Mutations in a minibinder designed against a DUF3168 domain-containing protein

The target is a DUF3168 domain-containing protein.

Target sequence: MLLSEVREYLKTKIECPQWYIGKIDATKEQCIGIYSIRGPRNHIALGGLENTSYSTKAISILVHWGKNANIAEQKAQEVFNVLFGQDAVIGGKRVIDFKMITTEPIGVGTDKNNIYEYVIEVNIIHER

Starting minibinder, 64 residues: QRIERELERLFETYGRRARYFYLLLRRNFSPEQALEYAQRFFEENGANPHTAEIFAYYDRVLNQ

Backbone model:
Amino acid sequence: MLLSEVREYLKTKIECPQWYIGKIDATKEQCIGIYSIRGPRNHIALGGLENTSYSTKAISILVHWGKNANIAEQKAQEVFNVLFGQDAVIGGKRVIDFKMITTEPIGVGTDKNNIYEYVIEVNIIHER
Amino acid sequence: QRIERELERLFETYGRRARYFYLLLRRNFSPEQALEYAQRFFEENGANPHTAEIFAYYDRVLNQ
Repeated sequence: MLLSEVREYLKTKIECPQWYIGKIDATKEQCIGIYSIRGPRNHIALGGLENTSYSTKAISILVHWGKNANIAEQKAQEVFNVLFGQDAVIGGKRVIDFKMITTEPIGVGTDKNNIYEYVIEVNIIHER
Repeated sequence: QRIERELERLFETYGRRARYFYLLLRRNFSPEQALEYAQRFFEENGANPHTAEIFAYYDRVLNQ
């Protein structure tokens, strides 16, 4: 599963002026970046077996969303809510589960431009 | 422990970004190494780096 496929799915659910993969332009007041997060786990989705019908895509979503704390929190929650507990097809593959690694959006405060930022971490368990 | 005291100091000085970055580093590094990487990053970049800079640094240390 490609980050670009995840971006295209999120674009169908979320209004956002600018999307990025693997970086953002932090001079933008409002944007969302999608990142692959490397972790210590194997890519075997269920059962810990090398030959499974499922794979896991681990991502982080960086929500970079303006100078109003309430608006930024609401946007981060919106992004969380289009994943948690939802059914989806991404890149032509059925999503088995959005396993939210963070139980809510993680607010990291403001950056040097006073833009509020949130991180959402999710493991996308999907058909191979 | 000495690490807990140093972590408290780091988090008080650099706030939520430092707490987040330390927890991210701990996925791949020992408490001591994660603390060292986080301290270096914030000493070089100040209190309010862009989160994208945190992600870039994380990717770099994972690939050395």

All structures and binding effects described here come from computational prediction, and none is a laboratory measurement.

The first mutant of the starting design, the initial parent, combines Tyr20Thr and Asn63Glu. Binder Tyr20, in helix 2, packs against target Ile106, Val108 and Val119 and hydrogen-bonds to Glu121, while Asn63, in helix 4, grazes target Arg38. When introduced together, the mutations are predicted to impair binding severely. No reliable bound structure emerges. Threonine is probably too short to cover the hydrophobic strand residues and reach Glu121.

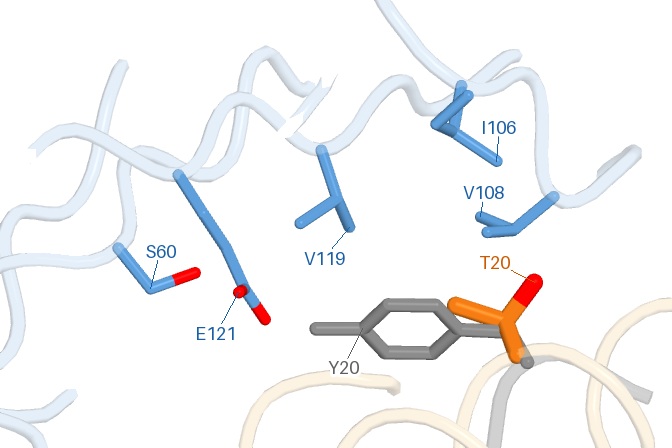
Tyr20Thr near target Ile106, Val108, Val119 and Glu121, with the old side chain gray, the new one orange and target residues blue. Dashes in these pictures mark polar contacts in a single prediction; the text follows the consensus of the predictions, so the two can differ.

Pro49Arg is paired with Tyr58Asn. Binder Pro49, in the loop before helix 4, brushes target Asp111 and Lys112. Tyr58, in helix 4, rests on target Ile37 and hydrogen-bonds to the Arg38 backbone. As a result of these mutations, much predicted affinity is lost. The binder's placement becomes uncertain, perhaps because asparagine lacks the ring that covers Ile37.

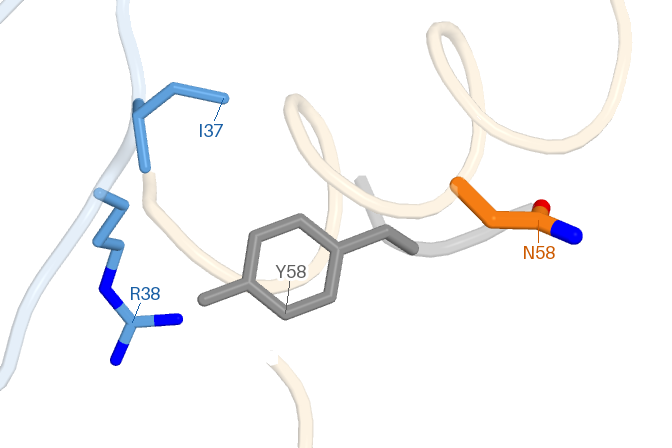
Tyr58Asn, overlaid on the parent's pose, with target Ile37 and Arg38.

Another mutant carries Asn28Thr and Tyr58Lys. Binder Asn28, in helix 2, lies at the fringe of target Arg38, Gly39 and Pro40, and Tyr58 contacts Ile37 and Arg38. For this pair, predicted binding gets much worse. The complex is poorly defined. Lysine may fail by removing the ring, as asparagine does, and by bringing positive charge near Arg38.

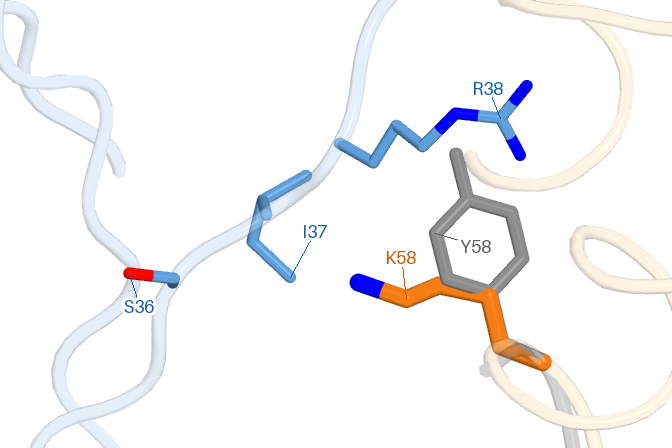
Tyr58Lys, superimposed on the parent's pose, with target Ser36, Ile37 and Arg38.

Tyr20Asn and His50Val replace the tyrosine on the target's strands and a binder loop histidine that packs on target Ala26, Asp111 and Lys112 and hydrogen-bonds to Asp111. With this variant, the binder is expected to hold the target far more loosely. No convincing arrangement is found. Valine cannot make the histidine's side-chain bond, and asparagine probably leaves Tyr20's hydrophobic partners uncovered.

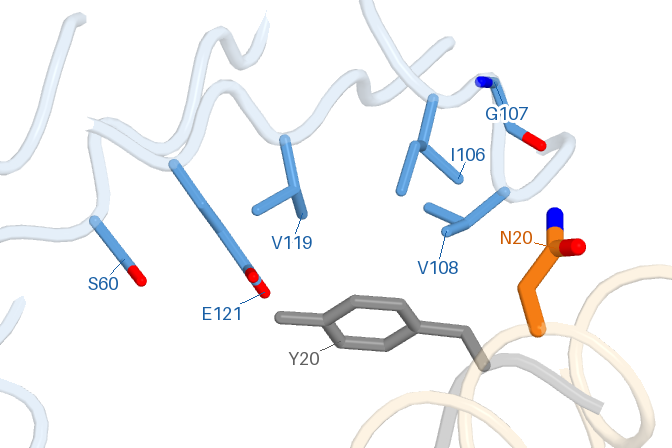
Tyr20Asn, placed on the parent's pose, with target Ile106, Val108, Val119 and Glu121.

Tyr20Asp and Arg27Gln alter two helix 2 residues that engage target Glu121, the tyrosine by a hydrogen bond and the arginine by a salt bridge. The mutant's affinity is estimated to be far below the parent's. Its binding mode is unresolved. Removing a positive charge and adding a negative one near Glu121 plausibly compounds the loss of the ring.

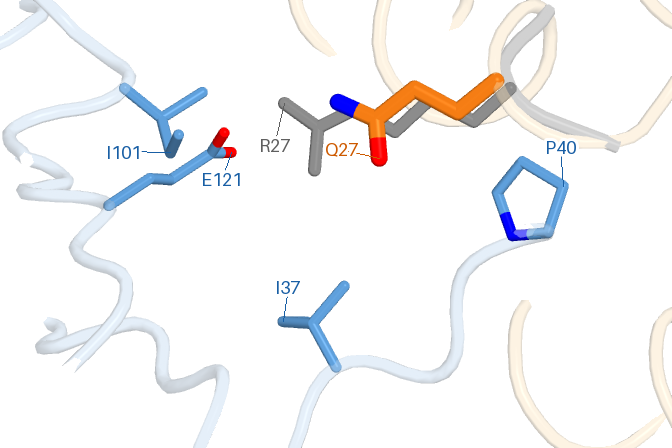
Arg27Gln, laid over the parent's pose, with target Ile37, Pro40, Ile101 and Glu121.

The next mutant combines Leu24Phe and Phe55Tyr. Binder Leu24, in helix 2, skims target Ile37 and Glu121, and Phe55, in helix 4, packs against target Tyr35, Ser60, Leu62 and Val119. Introducing both is predicted to impair binding. No dependable complex results. Both side chains grow, so crowding is possible, but this pair cannot show which is responsible.

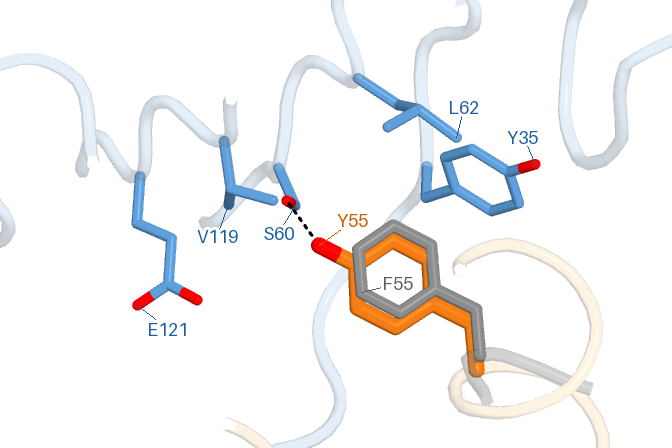
Phe55Tyr with target Tyr35, Ser60, Leu62, Val119 and Glu121.

Leu24Phe is then paired with Pro49His, changing binder residues that lie lightly against target Ile37 and Glu121 and against Asp111 and Lys112, respectively. As a result, predicted affinity is lost. The bound geometry is again uncertain. The shared Leu24Phe suggests limited room near Ile37, although it is never tested alone.

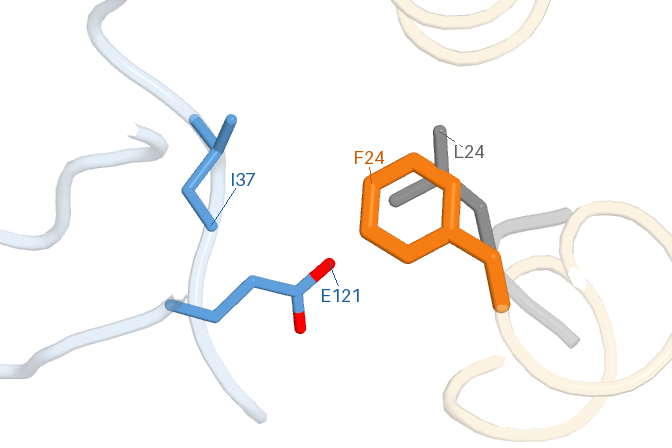
Leu24Phe beside target Ile37 and Glu121.

Arg17Lys accompanies Pro49Arg. Binder Arg17, in helix 2, packs on target Val108 and Asp111, hydrogen-bonds to the Gly109 and Thr110 backbone and forms a salt bridge with Glu117, while Pro49 sits peripherally by Lys112. Here, modelled binding gets worse. No well-supported structure is obtained. Lysine keeps the charge but probably cannot replace a guanidinium group that serves several acceptors at once.

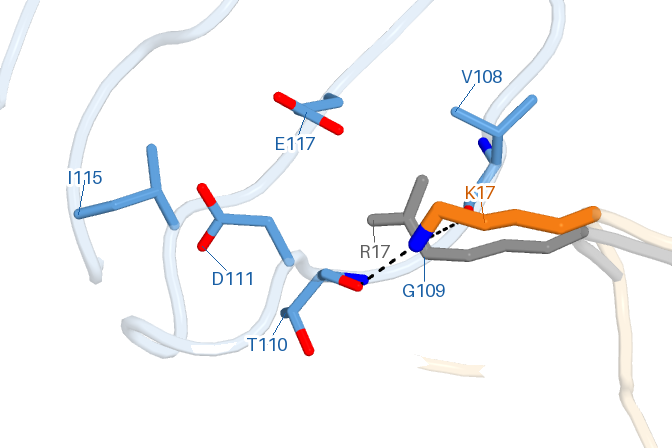
Arg17Lys with target Val108, Gly109, Thr110, Asp111 and Glu117.

Arg27Lys and Ala52Val change the binder's salt-bridge partner for target Glu121 and a helix 4 alanine that rests on target Ile24. Once both are in place, the binder is predicted to bind more loosely. Its position on the target is unclear. Lysine's shorter reach or valine's branching, which suits a helix less well than alanine, could be responsible.

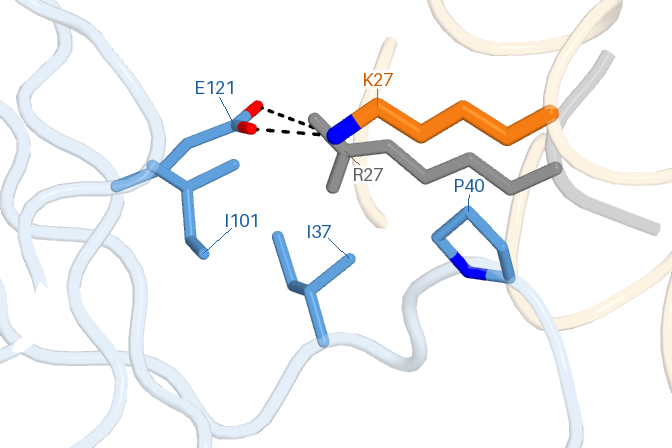
Arg27Lys with target Ile37, Pro40, Ile101 and Glu121.

Asn48Lys and Pro49Ala alter adjacent binder loop residues. Asn48 packs on target Asp111 and shares a backbone hydrogen bond with Lys112, and Pro49 brushes both. This variant's affinity is estimated to be close to the parent's. Lys48 keeps the backbone bond, packs along target Thr110 to Lys112 and hydrogen-bonds to Thr110 and Asn114, while Ala49 only grazes Lys112. Lost proline rigidity may offset the added contacts. The parent is retained.

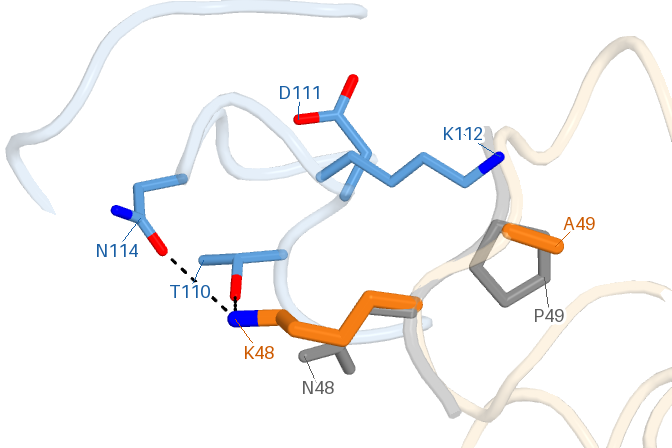
Asn48Lys and Pro49Ala with target Thr110, Asp111, Lys112 and Asn114.

Asn28Asp and His50Tyr replace a binder residue at the edge of the target's Arg38 loop and the histidine bonded to target Asp111. In this binder, they are predicted to impair binding. The interface cannot be placed reliably. Tyrosine may be too long for the histidine's site, though the added negative charge could also contribute.

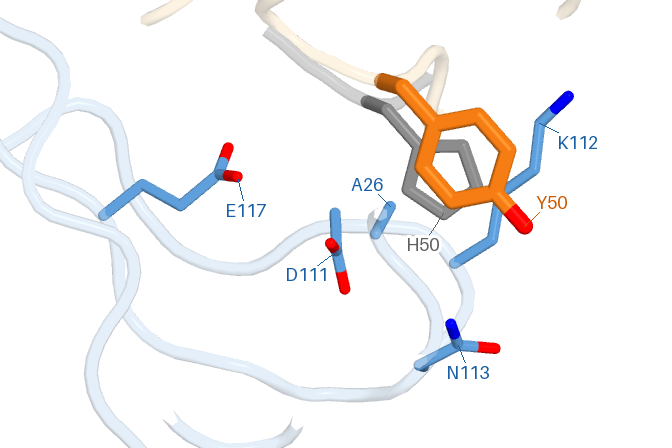
His50Tyr with target Ala26, Asp111, Lys112, Asn113 and Glu117.

Glu53Asp and Val61Leu both lie in binder helix 4. Glu53 forms a salt bridge with target Lys112, and Val61 has no consistent target contact. As a result of the pair, predicted affinity is gained. Neither new residue touches the target steadily and the salt bridge disappears, so contacts do not explain the gain. Leucine might stabilize the helix. This mutant becomes the parent.

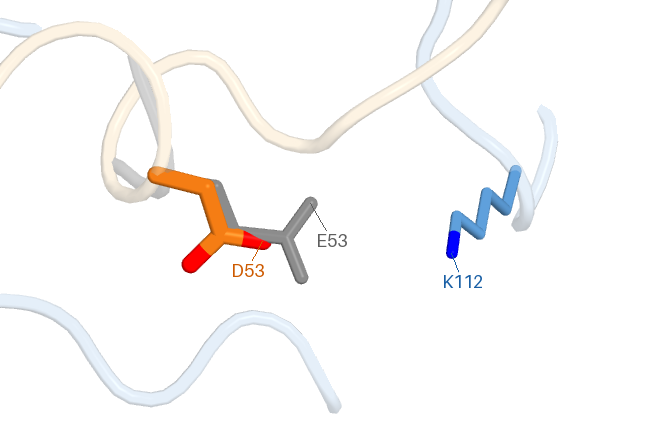
Glu53Asp near target Lys112.

On this background, Arg17His and Pro49Lys replace the arginine that engages target Val108, the Thr110 backbone and Glu117, and the proline near target Lys112. For this combination, computed binding gets much worse. No credible complex forms. Histidine is short and mostly uncharged, so it probably cannot sustain the arginine's network.

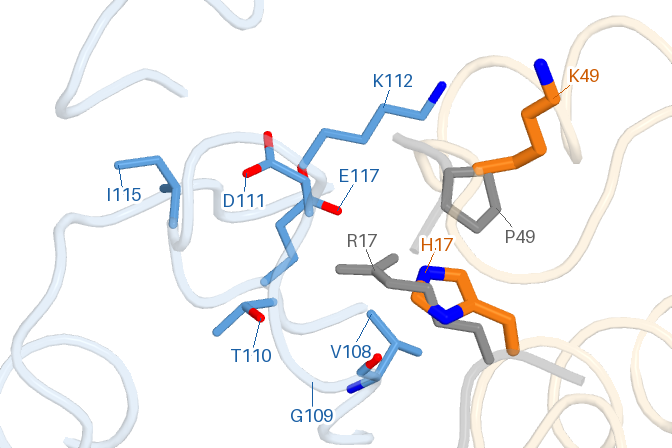
Arg17His and Pro49Lys with target Val108 to Lys112, Ile115 and Glu117.

Thr51Ile is combined with Phe55Tyr in binder helix 4. Thr51 packs on target Leu62 and hydrogen-bonds to Glu117, and in this parent Phe55 packs on target Tyr35, Leu62 and Val119. Once this variant is adopted, the binder is predicted to bind more tightly. Ile51 gives up the Glu117 bonds and packs on target Leu62 and Val108. Tyr55 contacts target Tyr35 and Ile37 and hydrogen-bonds to Ser60. Binder Leu24 now packs on target Ile37, while Asn48 loses its backbone bond and His50 loses its Ala26 contact and Asp111 bond.

Hydrophobic packing and a satisfied hydroxyl probably outweigh these losses. Phe55Tyr's earlier setback may therefore reflect Leu24Phe or the different background. Both mutations are carried forward.

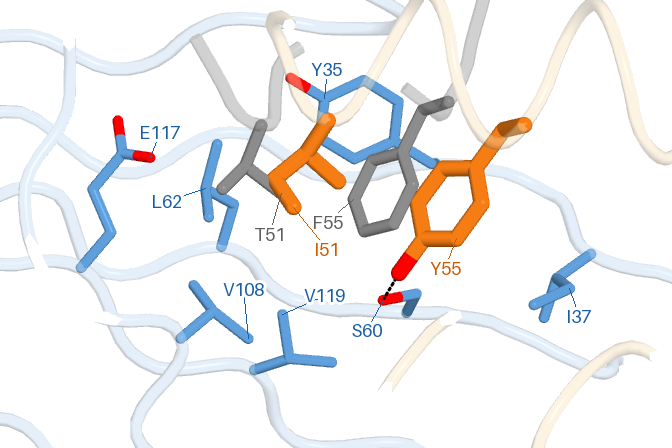
Phe55Tyr and Thr51Ile with target Tyr35, Ile37, Ser60, Leu62, Val108 and Glu117.

Leu24Trp and Arg27His change the binder's contact with target Ile37 and its salt bridge to Glu121. The mutant's affinity is estimated to be much lower than the parent's. No trustworthy pose is recovered. Tryptophan may crowd the site, as suspected for phenylalanine, and histidine is unlikely to maintain the salt bridge.

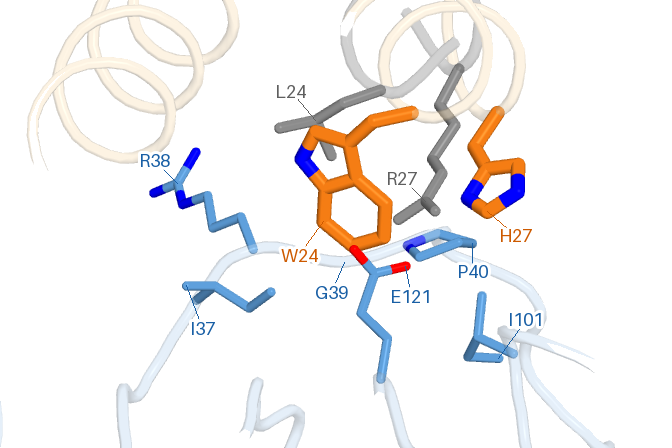
Leu24Trp and Arg27His with target Ile37, Arg38, Pro40 and Glu121.

Arg17Asn is paired with Asn48Trp. Binder Arg17 contacts target Val108, the Thr110 backbone and Glu117, and Asn48 packs on target Asp111 and Lys112. Introduced together, they are expected to impair binding greatly. The bound state is ill defined. Asparagine lacks arginine's reach and charge, and tryptophan may be too bulky for this polar surface.

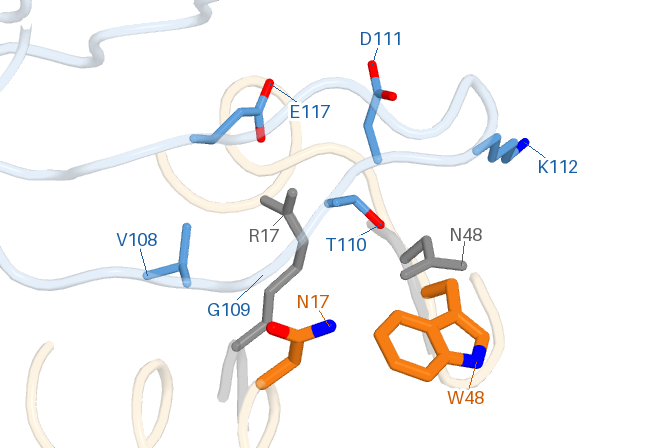
Arg17Asn and Asn48Trp with target Val108 to Lys112 and Glu117.

Asn28Asp accompanies Tyr55Arg. Binder Asn28 now grazes target Arg41, and Tyr55 packs on target Tyr35 and Ile37 and bonds to Ser60. As a result of these changes, predicted affinity drops sharply. The binder finds no clear placement. Arginine probably substitutes poorly for a ring on this largely hydrophobic patch.

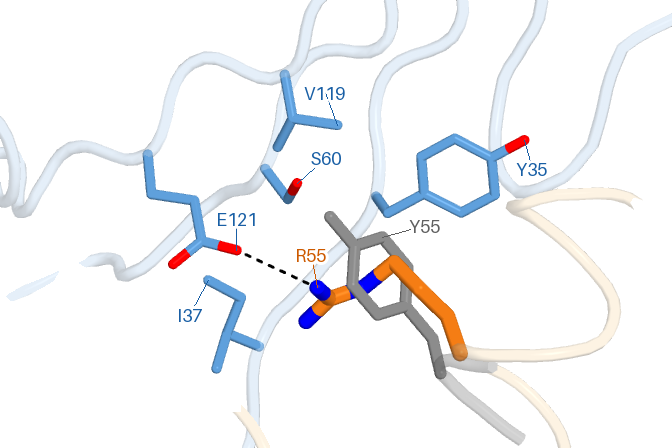
Tyr55Arg with target Tyr35, Ile37, Ser60, Val119 and Glu121.

Asn48Lys is combined with Ala52Ser. Binder Asn48 packs on target Asp111 and Lys112, and Ala52 now lies loosely by target Gly22 and Tyr35. With this pair, predicted binding gets better. Lys48 packs along target Thr110 to Lys112 and hydrogen-bonds to Thr110 and the Asp111 backbone, while Ser52 packs on and hydrogen-bonds to target Tyr35. These polar contacts plausibly explain the gain. Asn48Lys made little difference alongside Pro49Ala in an earlier parent, so its own share is uncertain. Both mutations are kept.

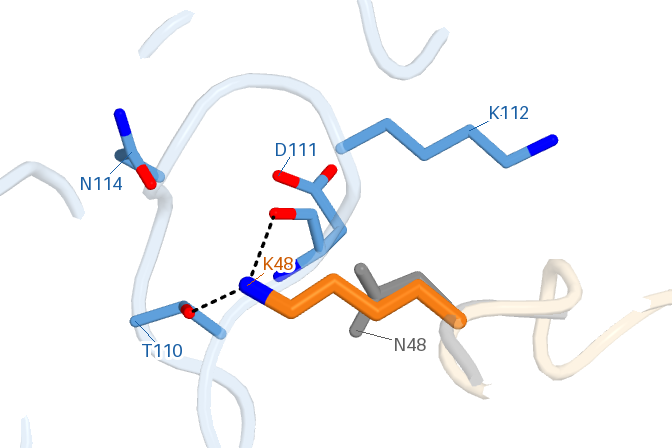
Asn48Lys with target Thr110, Asp111, Lys112 and Asn114.

This mutant is the best design overall, carrying Asn48Lys, Thr51Ile, Ala52Ser, Glu53Asp, Phe55Tyr and Val61Leu. It is predicted to bind far better than the starting design, through a confidently modelled interface.

Final sequence: QRIERELERLFETYGRRARYFYLLLRRNFSPEQALEYAQRFFEENGAKPHISDIYAYYDRLLNQ

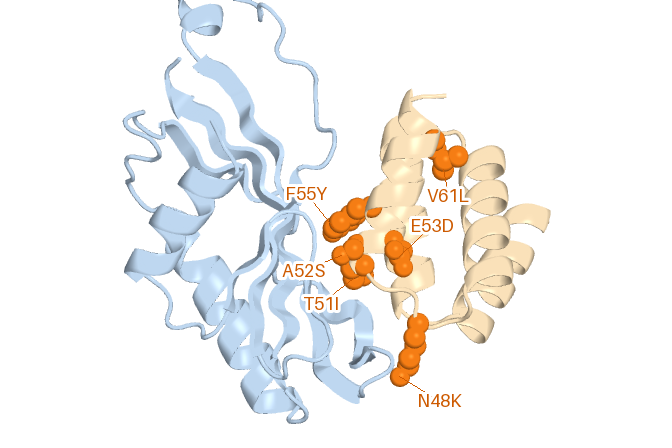
The final complex, with the target pale blue, the binder pale orange and side chains that differ from the start as orange spheres.

Because every mutation is tested in a pair, the preferences of individual positions are inferences. The predictions favor covering the target's hydrophobic strand residues while satisfying the polar groups around them. In binder helix 2, they favor Arg17 for target Glu117 and the backbone around Thr110, Tyr20 for Val108, Val119 and Glu121, and Arg27 for Glu121, with Arg16 also resting on Val108. In helix 4, they favor hydrophobic Ile51 against target Leu62 and Val108, small polar Ser52 against Tyr35, and aromatic Tyr55 with its hydroxyl on Ser60. Binder Lys48 reaches target Thr110 and Asp111, and binder Leu62 and Asn63 hold target Arg38.

The predictions disfavor replacing binder Arg17 or Arg27, even with lysine, substituting small or charged residues for Tyr20 or Tyr58, and placing arginine at 55 or large rings at 24 or 48. Mutants that replace His50 or Asn28, or put large residues at 49, also fare poorly. The starting salt bridge to target Lys112 appears dispensable.